The target is RNA 2',3'-cyclic phosphodiesterase from Pseudomonadaceae.

Target sequence: MIDNTLRLFFALPCPPEQAAAICAWRDDQAIDGRAVPQDNLHLPLAFLGAQPREHLDALLQMAATVHAEAFSLTLDRLTTIGKGFICLQPASTPPALLQLVEALSERLAALGVVLDCRPFLPHLTLSRQARSRAQQSAPDFTWHVDRFVLYRSVNTADGVRYDELGSWPLLP

Starting minibinder: GLSDAEIDRKVERILRRLGLAGPEATPEEVEDRKEVLEFLLRFAPREVLRLAEELARAGAENAFDIIAEQYERVRARLR

Co-folded model of the target and the binder:
């Protein structure tokens, strides 16, 4: 039996200028663990797990039906989520972000994708497997979110790479 | 080597046997654990399968910390 599967997730990409600023800020803090590479910074919306390749077209068509408004995102809190995930979070979650996640989740469920039922917790992970952190300065990273992305996660010998399989605009 | 489907099945089995996908783990924790296990199954399959069996038999509460150390060692070796 030969199955080709794709490990997929929907996310907000971090714009390159903000990703560089976040990494520079992170380097000034006392954060250990497995640092997330600059090119891999993102805010996850939904994890789809391993999906058969033949489901990809339906996922792309579904994502095009999502209509949610663009919004301003401010990442201004440093937190620990779970065990050793050092993250940036918004102190105030944009309502449009919650609407986007809800719209995606409903449509994914309608396609039979099994999703985690826990409440959505917006976050951008800086480091994993961290045992300690000491914040030296307040984070304050803001950008205009005007699209969301479907990523494929690909393990390479040099680490994980996220390949963009589709991108969809949010309403201005 | 292992096919994508075989890797996915082994990842799910290891997570289940070691209790690494239960309700105490966040969705991102589970996805990170899947990425780490997939990497190890692609680049060091015999090592990770042996390690997972040893950890399951021992009932290790820090099982994923040990797997993550192996991940970093294999990554360093491949560079």
């Amino acid at each position: 039996m030969i199955d080709n599967t794709l490990r997929l997730f929907f996310a907000l990409p971090c714009p390159p200028e903000q990703a560089a600023a976040i990494c520079a800020w992170r380097d000034d803090q006392a954060i250990d663990g497995r640092a997330v590479p600059q090119d891999n910074l993102h805010l996850p919306l939904a994890f789809l797990g391993a999906q058969p390749r033949e489901h990809l077209d339906a996922l792309l068509q579904m994502a095009a039906t999502v209509h949610a408004e663009a919004f301003s995102l401010t990442l201004d809190r440093l937190t620990t989520i779970g065990k050793g995930f050092i993250c940036l979070q918004p102190a105030s979650t944009p309502p449009a972000l919650l609407q986007l996640v809800e719209a995606l989740s409903e449509r994914l469920a309608a396609l039979g994708v099994v999703l985690d039922c826990r409440p959505f917790l917006p976050h951008l992970t800086l480091s994993r497997q961290a045992r300690s952190r000491a914040q030296q300065s307040a984070p304050d990273f803001t950008w205009h979110v005007d699209r969301f992305v479907l990523y494929r996660s690909v393990n390479t010998a040099d680490g994980v790479r996220y390949d963009e399989l589709g991108s969809w605009p949010l309403l201005p | 080597g292992l096919s994508d489907a075989e890797i996915d099945r082994k990842v799910e089995r290891i997570l289940r046997r070691l209790g690494l996908a239960g309700p105490e783990a966040t969705p991102e924790e589970v996805e990170d654990r899947k990425e780490v296990l997939e990497f190890l199954l692609r680049f060091a399959p015999r090592e990770v399968l042996r390690l997972a069996e040893e950890l399951a038999r021992a009932g290790a509460e820090n099982a994923f910390d040990i797997i993550a150390e192996q991940y970093e060692r294999v990554r360093a070796r491949l560079r």

All structures and changes in binding described here are computed predictions, not measurements.

K34A, compared with the starting design as the reference, is predicted to bind better. K34, on binder helix 2, lies against target R7, placing two positive charges close together. Alanine only grazes R7, and binder E31 now packs against that arginine and forms a salt bridge with it. Relief of charge repulsion is a plausible reason for the gain. This variant becomes the reference.

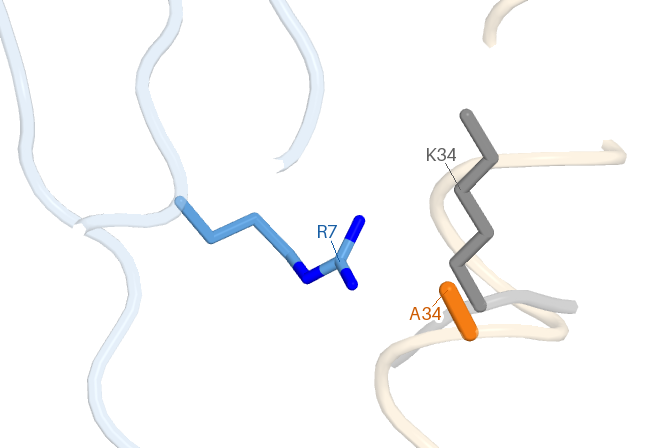
K34A beside target R7, with the old side chain in gray, the new one in orange and the target in blue. Throughout, dashed lines are the polar contacts of just the one model drawn; only those that persist from model to model count as bonds in the text.

D4Q/V11R/P23E/F43L, when placed in the reference, shifts predicted binding unfavorably. Binder R11 brings a positive charge near target R7, and L43 loses the packing that phenylalanine has on target T156 and A157. The backbone hydrogen bond to target R118 moves from binder position 23 to 24, while Q4 removes a negative charge near target D3. The new repulsion and lost packing are both possible causes, but neither is isolated.

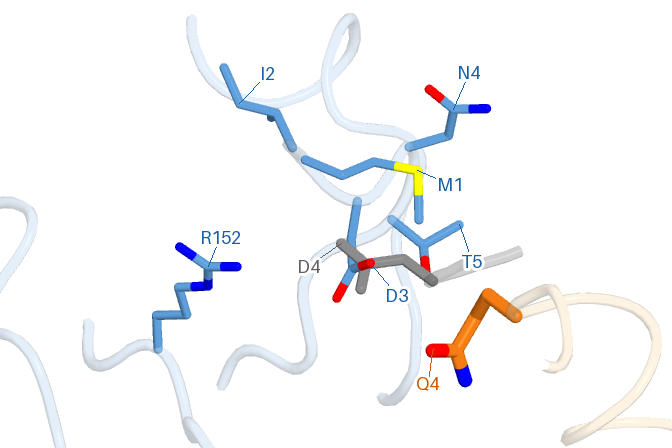
D4Q near target D3, N4 and T5.

E24M/E38A/F64M/D65W is expected to make the binder far looser than the reference. A38 cannot keep the side-chain hydrogen bond to target N155. On binder helix 4, M64 and W65 give up packing and a hydrogen bond, respectively, with target Q129, while position 24 stays at the fringe of the interface. The whole binder also shifts on the target, so the loss cannot be assigned to one replacement.

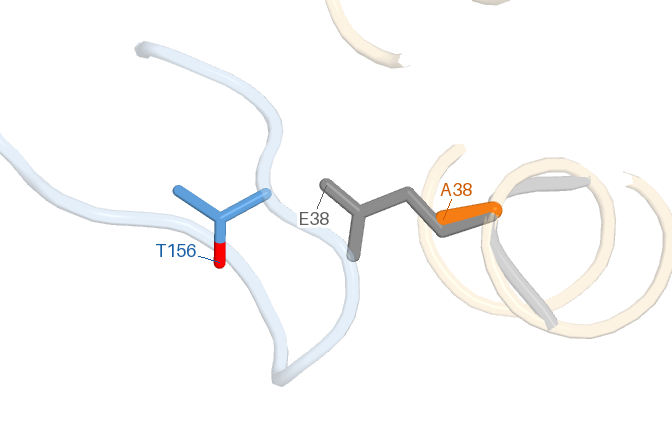
E38A near target T156, with the old binder superimposed on the new pose.

E28H/F39T/F64L gives a far worse prediction than the reference. The variant has no reliable placement on the target, so only the old contacts can be read. Binder E28 packs against target F47 and F85, hydrogen-bonds to H123 and T125, and pairs with R128. Binder F39 rests on target N155 and A157, and binder F64 on target Q129. Disturbing these patches together may remove too much support.

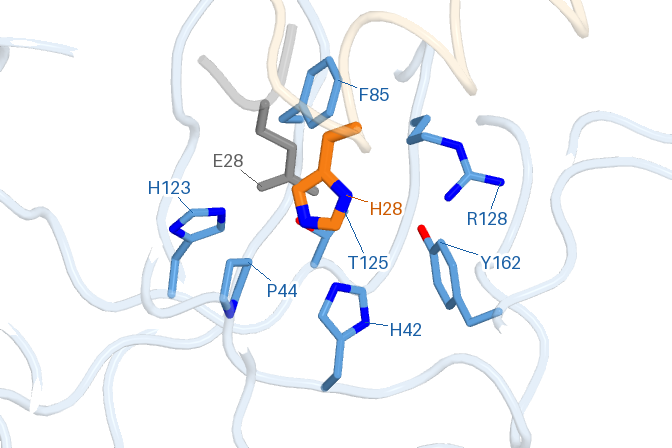
E28H among target F85, H123, T125 and R128.

Placing E38R in the reference moves predicted binding in the unfavorable direction. The binder glutamate hydrogen-bonds to target N155, whereas the arginine lies against target R7. Binder E35 also loses its backbone hydrogen bond to N155. The likely cost is a weaker hold on N155 combined with a positive charge pressed against R7.

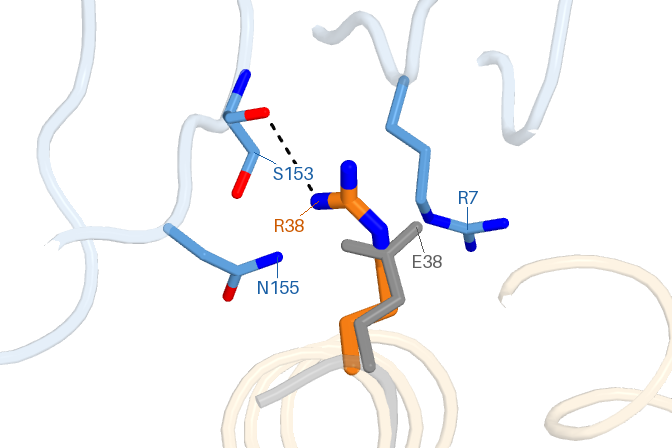
E38R with target R7, S153 and N155.

E35W likely makes a far looser binder than the reference, according to the prediction. Binder E35 hydrogen-bonds to target S153 and has a backbone hydrogen bond with N155. Tryptophan still bonds to N155 and packs against it and target G159 and V160, but the S153 bond is gone. Binder F43 and L78 also come off target A157, and binder Y71 off target R34. The bulky ring may gain its contacts at the expense of the surrounding fit.

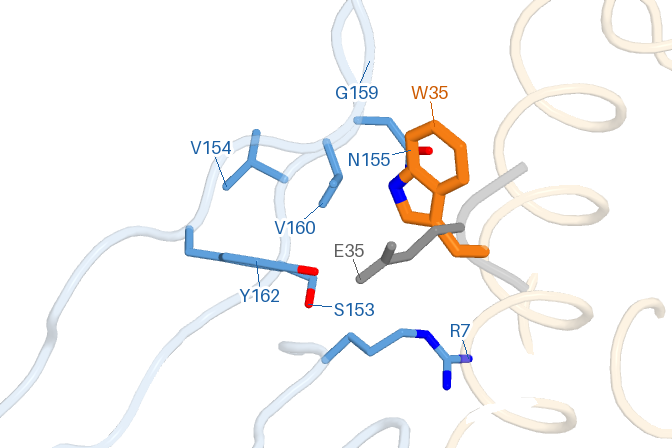
E35W with target S153, N155, G159 and V160.

A25L/E31L/L78H is computed to be about equivalent to the reference. Binder L31 loses the salt bridge to target R7, but still packs against R7 and F47 and reaches target F9, so hydrophobic contact may offset the lost charge pair. L25 keeps the backbone hydrogen bond to target R118, which needs no particular side chain, and H78 stays on target A157. These replacements are not carried forward.

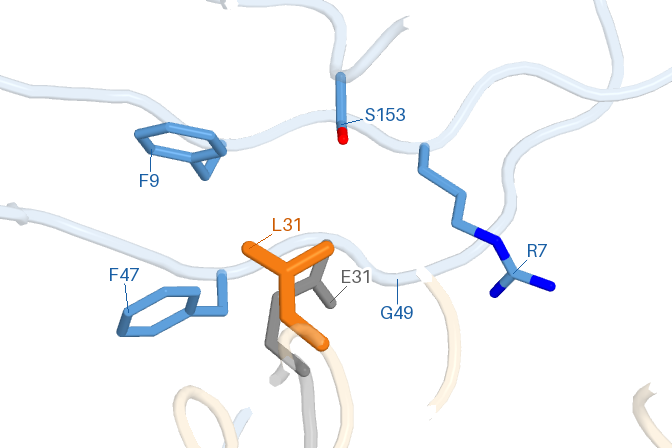
E31L with target R7, F9 and F47.

D32N, introduced into the reference, leaves predicted binding about where it was. Asparagine gives up the salt bridges to target R34 and R128 while keeping the packing against target F85 and R128. This suggests that the charge at binder position 32 adds little overall, perhaps because a salt bridge must repay the cost of taking charged groups out of water. The reference is unchanged.

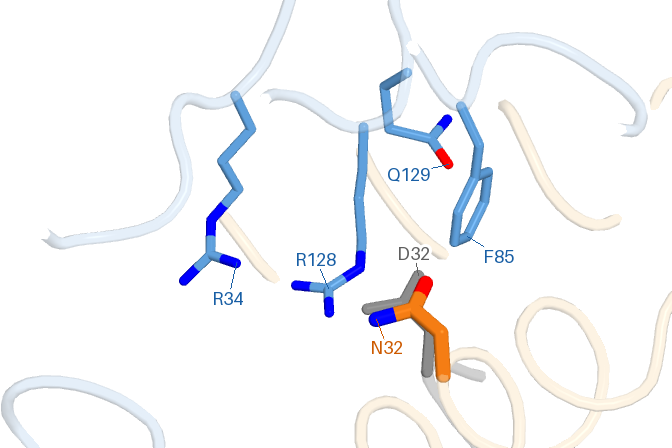
D32N with target R34, F85 and R128.

F43H is predicted to make the binder looser than the reference. The phenylalanine, on binder helix 2, rests against target loop residues T156 and A157, whereas the smaller, more polar histidine finds no lasting contact. Binder L78 also leaves A157, and binder E38 loses its hydrogen bond to target N155. Since leucine also loses contact here, this loop seems to suit a large, nonpolar ring.

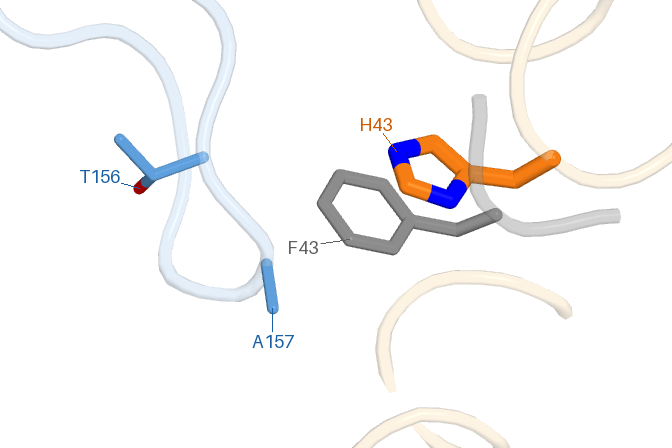
F43H beside target T156 and A157.

F64Q, set against the reference, comes out worse in modelled binding. Binder F64 packs against target Q129, while the glutamine lies against target F85 instead. Q129 trades its hydrogen bond with binder D65 for one with binder D32, and binder E31 and E72 lose their packing on target R7 and R34, respectively. The phenylalanine may help seat helix 4 in a way that glutamine does not.

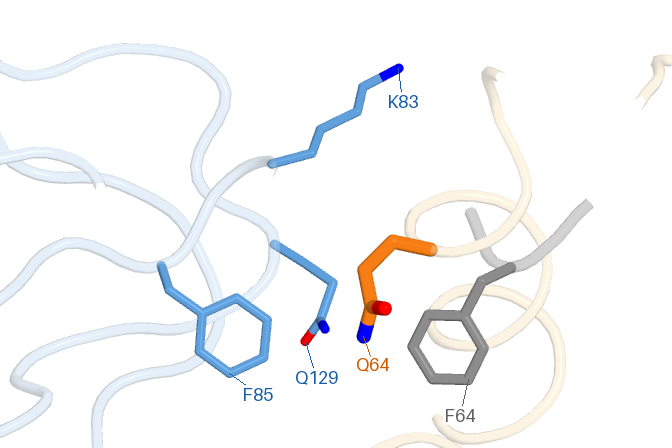
F64Q with target K83, F85 and Q129, with the old binder superimposed on the new pose.

P27Q/E28I/D32Y/E38H, when placed in the reference, shifts predicted binding favorably. All of these lie on binder helix 2. I28 exchanges the glutamate's hydrogen bonds and salt bridge for nonpolar packing against target I81, F85 and H123. Y32 drops the aspartate's salt bridges, keeps contact with target F85 and R128, and both packs against and hydrogen-bonds to Q129. H38 preserves the hydrogen bond to target N155 and rests on target R7, probably without the positive charge that arginine brings. Q27 touches target F47 and D116, as proline does.

Better coverage of the hydrophobic surface around target F85 is a reasonable explanation, though no single replacement can take the credit. This variant, which retains K34A, becomes the reference.

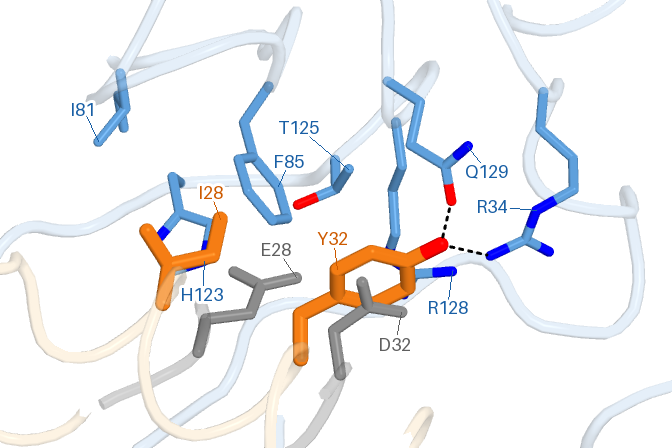
E28I/D32Y with target I81, F85, H123, R128 and Q129.

A25L/Q27Y/R75E/L78Y is expected to give a far looser binder than the reference. Binder Y27 keeps contact with target F47 and D116, extends to R118, F120, L121 and H123, and hydrogen-bonds to the L121 backbone. E75 turns a like-charge contact with target R34 into a salt bridge, and L25 keeps the backbone bond to target R118. On the other hand, binder E72 loses its own salt bridge to R34, and Y78 nearly loses touch with target A157. The contacts do not explain a drop this large.

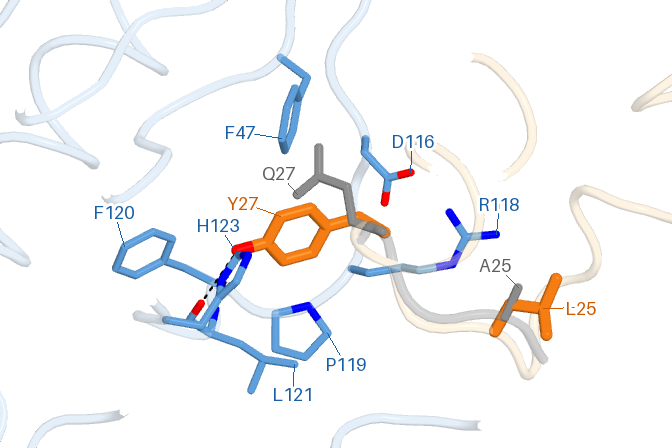
A25L/Q27Y with target F47, D116, R118, L121 and H123.

F39E is far worse than the reference in predicted binding. Both side chains pack against target N155, but with glutamate, binder E35 loses its backbone hydrogen bond to N155, binder F43 leaves target A157, and binder E72 loses a hydrogen bond to target Q129. The phenylalanine probably supports the packing around this target loop, a role for which a charged side chain is poorly suited.

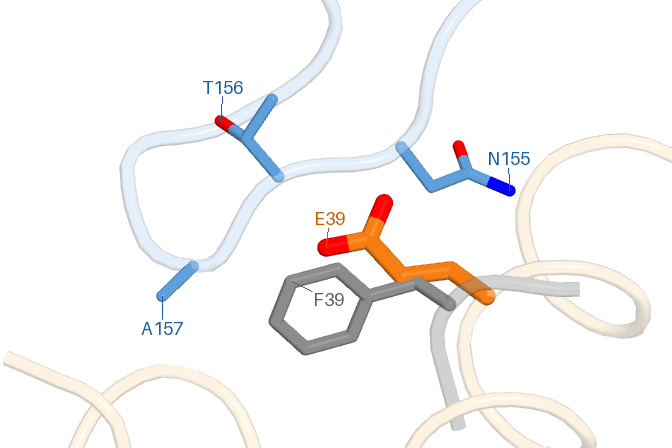
F39E beside target N155, T156 and A157.

Putting D8N into the reference shifts computed binding unfavorably. On binder helix 1, asparagine keeps the aspartate's hydrogen bond to target T5 and its packing on target A50, but loses the salt bridge to target R7. The side chains are nearly the same shape, so the missing charge is the likely cause in this background.

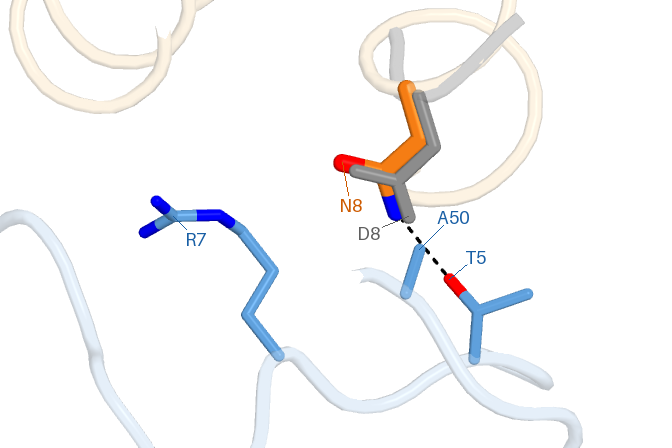
D8N with target T5, R7 and A50.

Q27K/E29K/E31P is predicted to make the binder far looser than the reference, and its position on the target becomes uncertain. In the reference, binder Q27 and E31 both lie against target F47, while binder E29 packs on target G82 and F85 and hydrogen-bonds to the K83 backbone. Proline may distort helix 2, and the lysines add positive charge facing a surface rich in basic residues. These effects cannot be separated here.

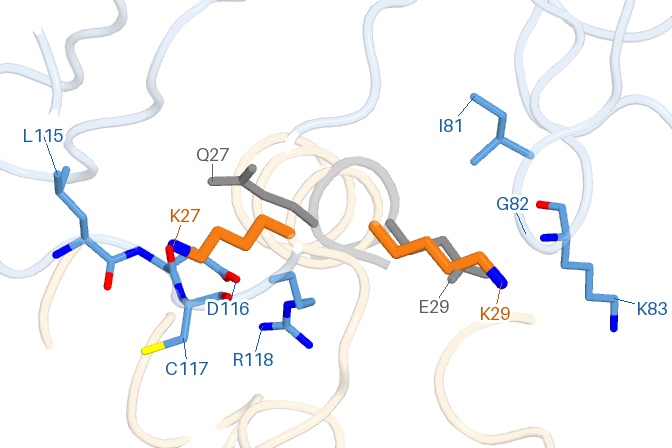
Q27K/E29K near target G82, K83, D116 and R118, with the variant superimposed on the earlier design's pose.

D4E/D8N/A34K, compared with the reference, is predicted to bind better. Binder D4 sits against the like-charged target D3, whereas E4 leaves it and only brushes target T5. N8 keeps the packing on target A50 but lacks the bonds to T5 and R7. The restored binder K34 makes no steady target contact, so its earlier repulsion with R7 appears to be absent.

Relief of repulsion at D3 may help, but it is not isolated, and the contacts do not fully explain the gain. D8N alone is unfavorable and removing K34 was favorable earlier, which suggests that a replacement's effect depends on its background. This variant becomes the reference.

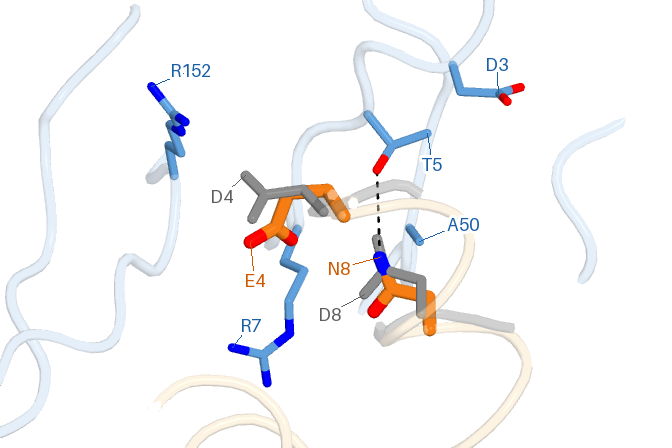
D4E/D8N with target D3, T5, R7 and A50.

The best design overall is this reference, which differs from the start by D4E/D8N/P27Q/E28I/D32Y/E38H. It is predicted to bind far better than the starting design, with a confidently modelled interface.

Final sequence: GLSEAEINRKVERILRRLGLAGPEATQIEVEYRKEVLHFLLRFAPREVLRLAEELARAGAENAFDIIAEQYERVRARLR

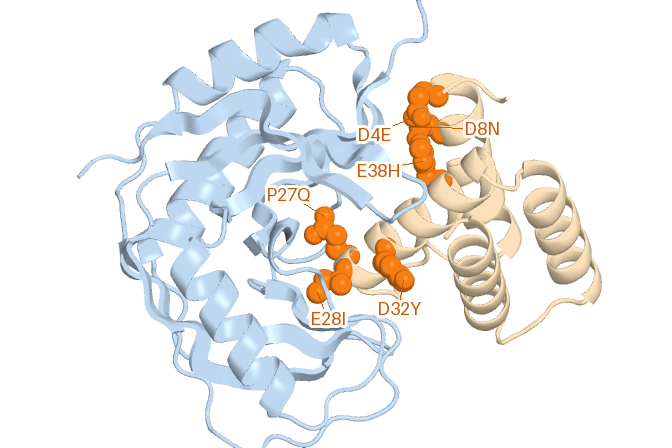
The final complex, with the target in pale blue, the binder in pale orange and the side chains that differ from the start as orange spheres.

The predictions favor a binder whose helix 2 carries most of the interface. At one end, they favor a combination of hydrophobic I28 and aromatic Y32 around target F85, with binder Q27 and E31 on target F47 and binder E29 bonded to the backbone of target K83. Negative charge appears dispensable at binder position 32, and possibly at 28 and 31. At the other end, they favor glutamate over tryptophan at 35, a hydrogen-bonding partner for target N155 at 38 (histidine or glutamate), and phenylalanines at 39 and 43 against the target stretch from N155 to A157.

Around that core, the binder loop before helix 2 holds target R118 through backbone hydrogen bonds. On binder helix 4, acidic D65 and E72 pair with target K83 and R34, L78 rests on target A157, and phenylalanine is preferred to glutamine at 64.

The predictions disfavor positive charge close to target R7, polar replacements for binder F39 or F43, and lysines at 27 and 29 combined with proline at 31. Extra contacts from a bulky side chain are no assurance of better predicted binding, especially when packing on target A157 is lost along the way.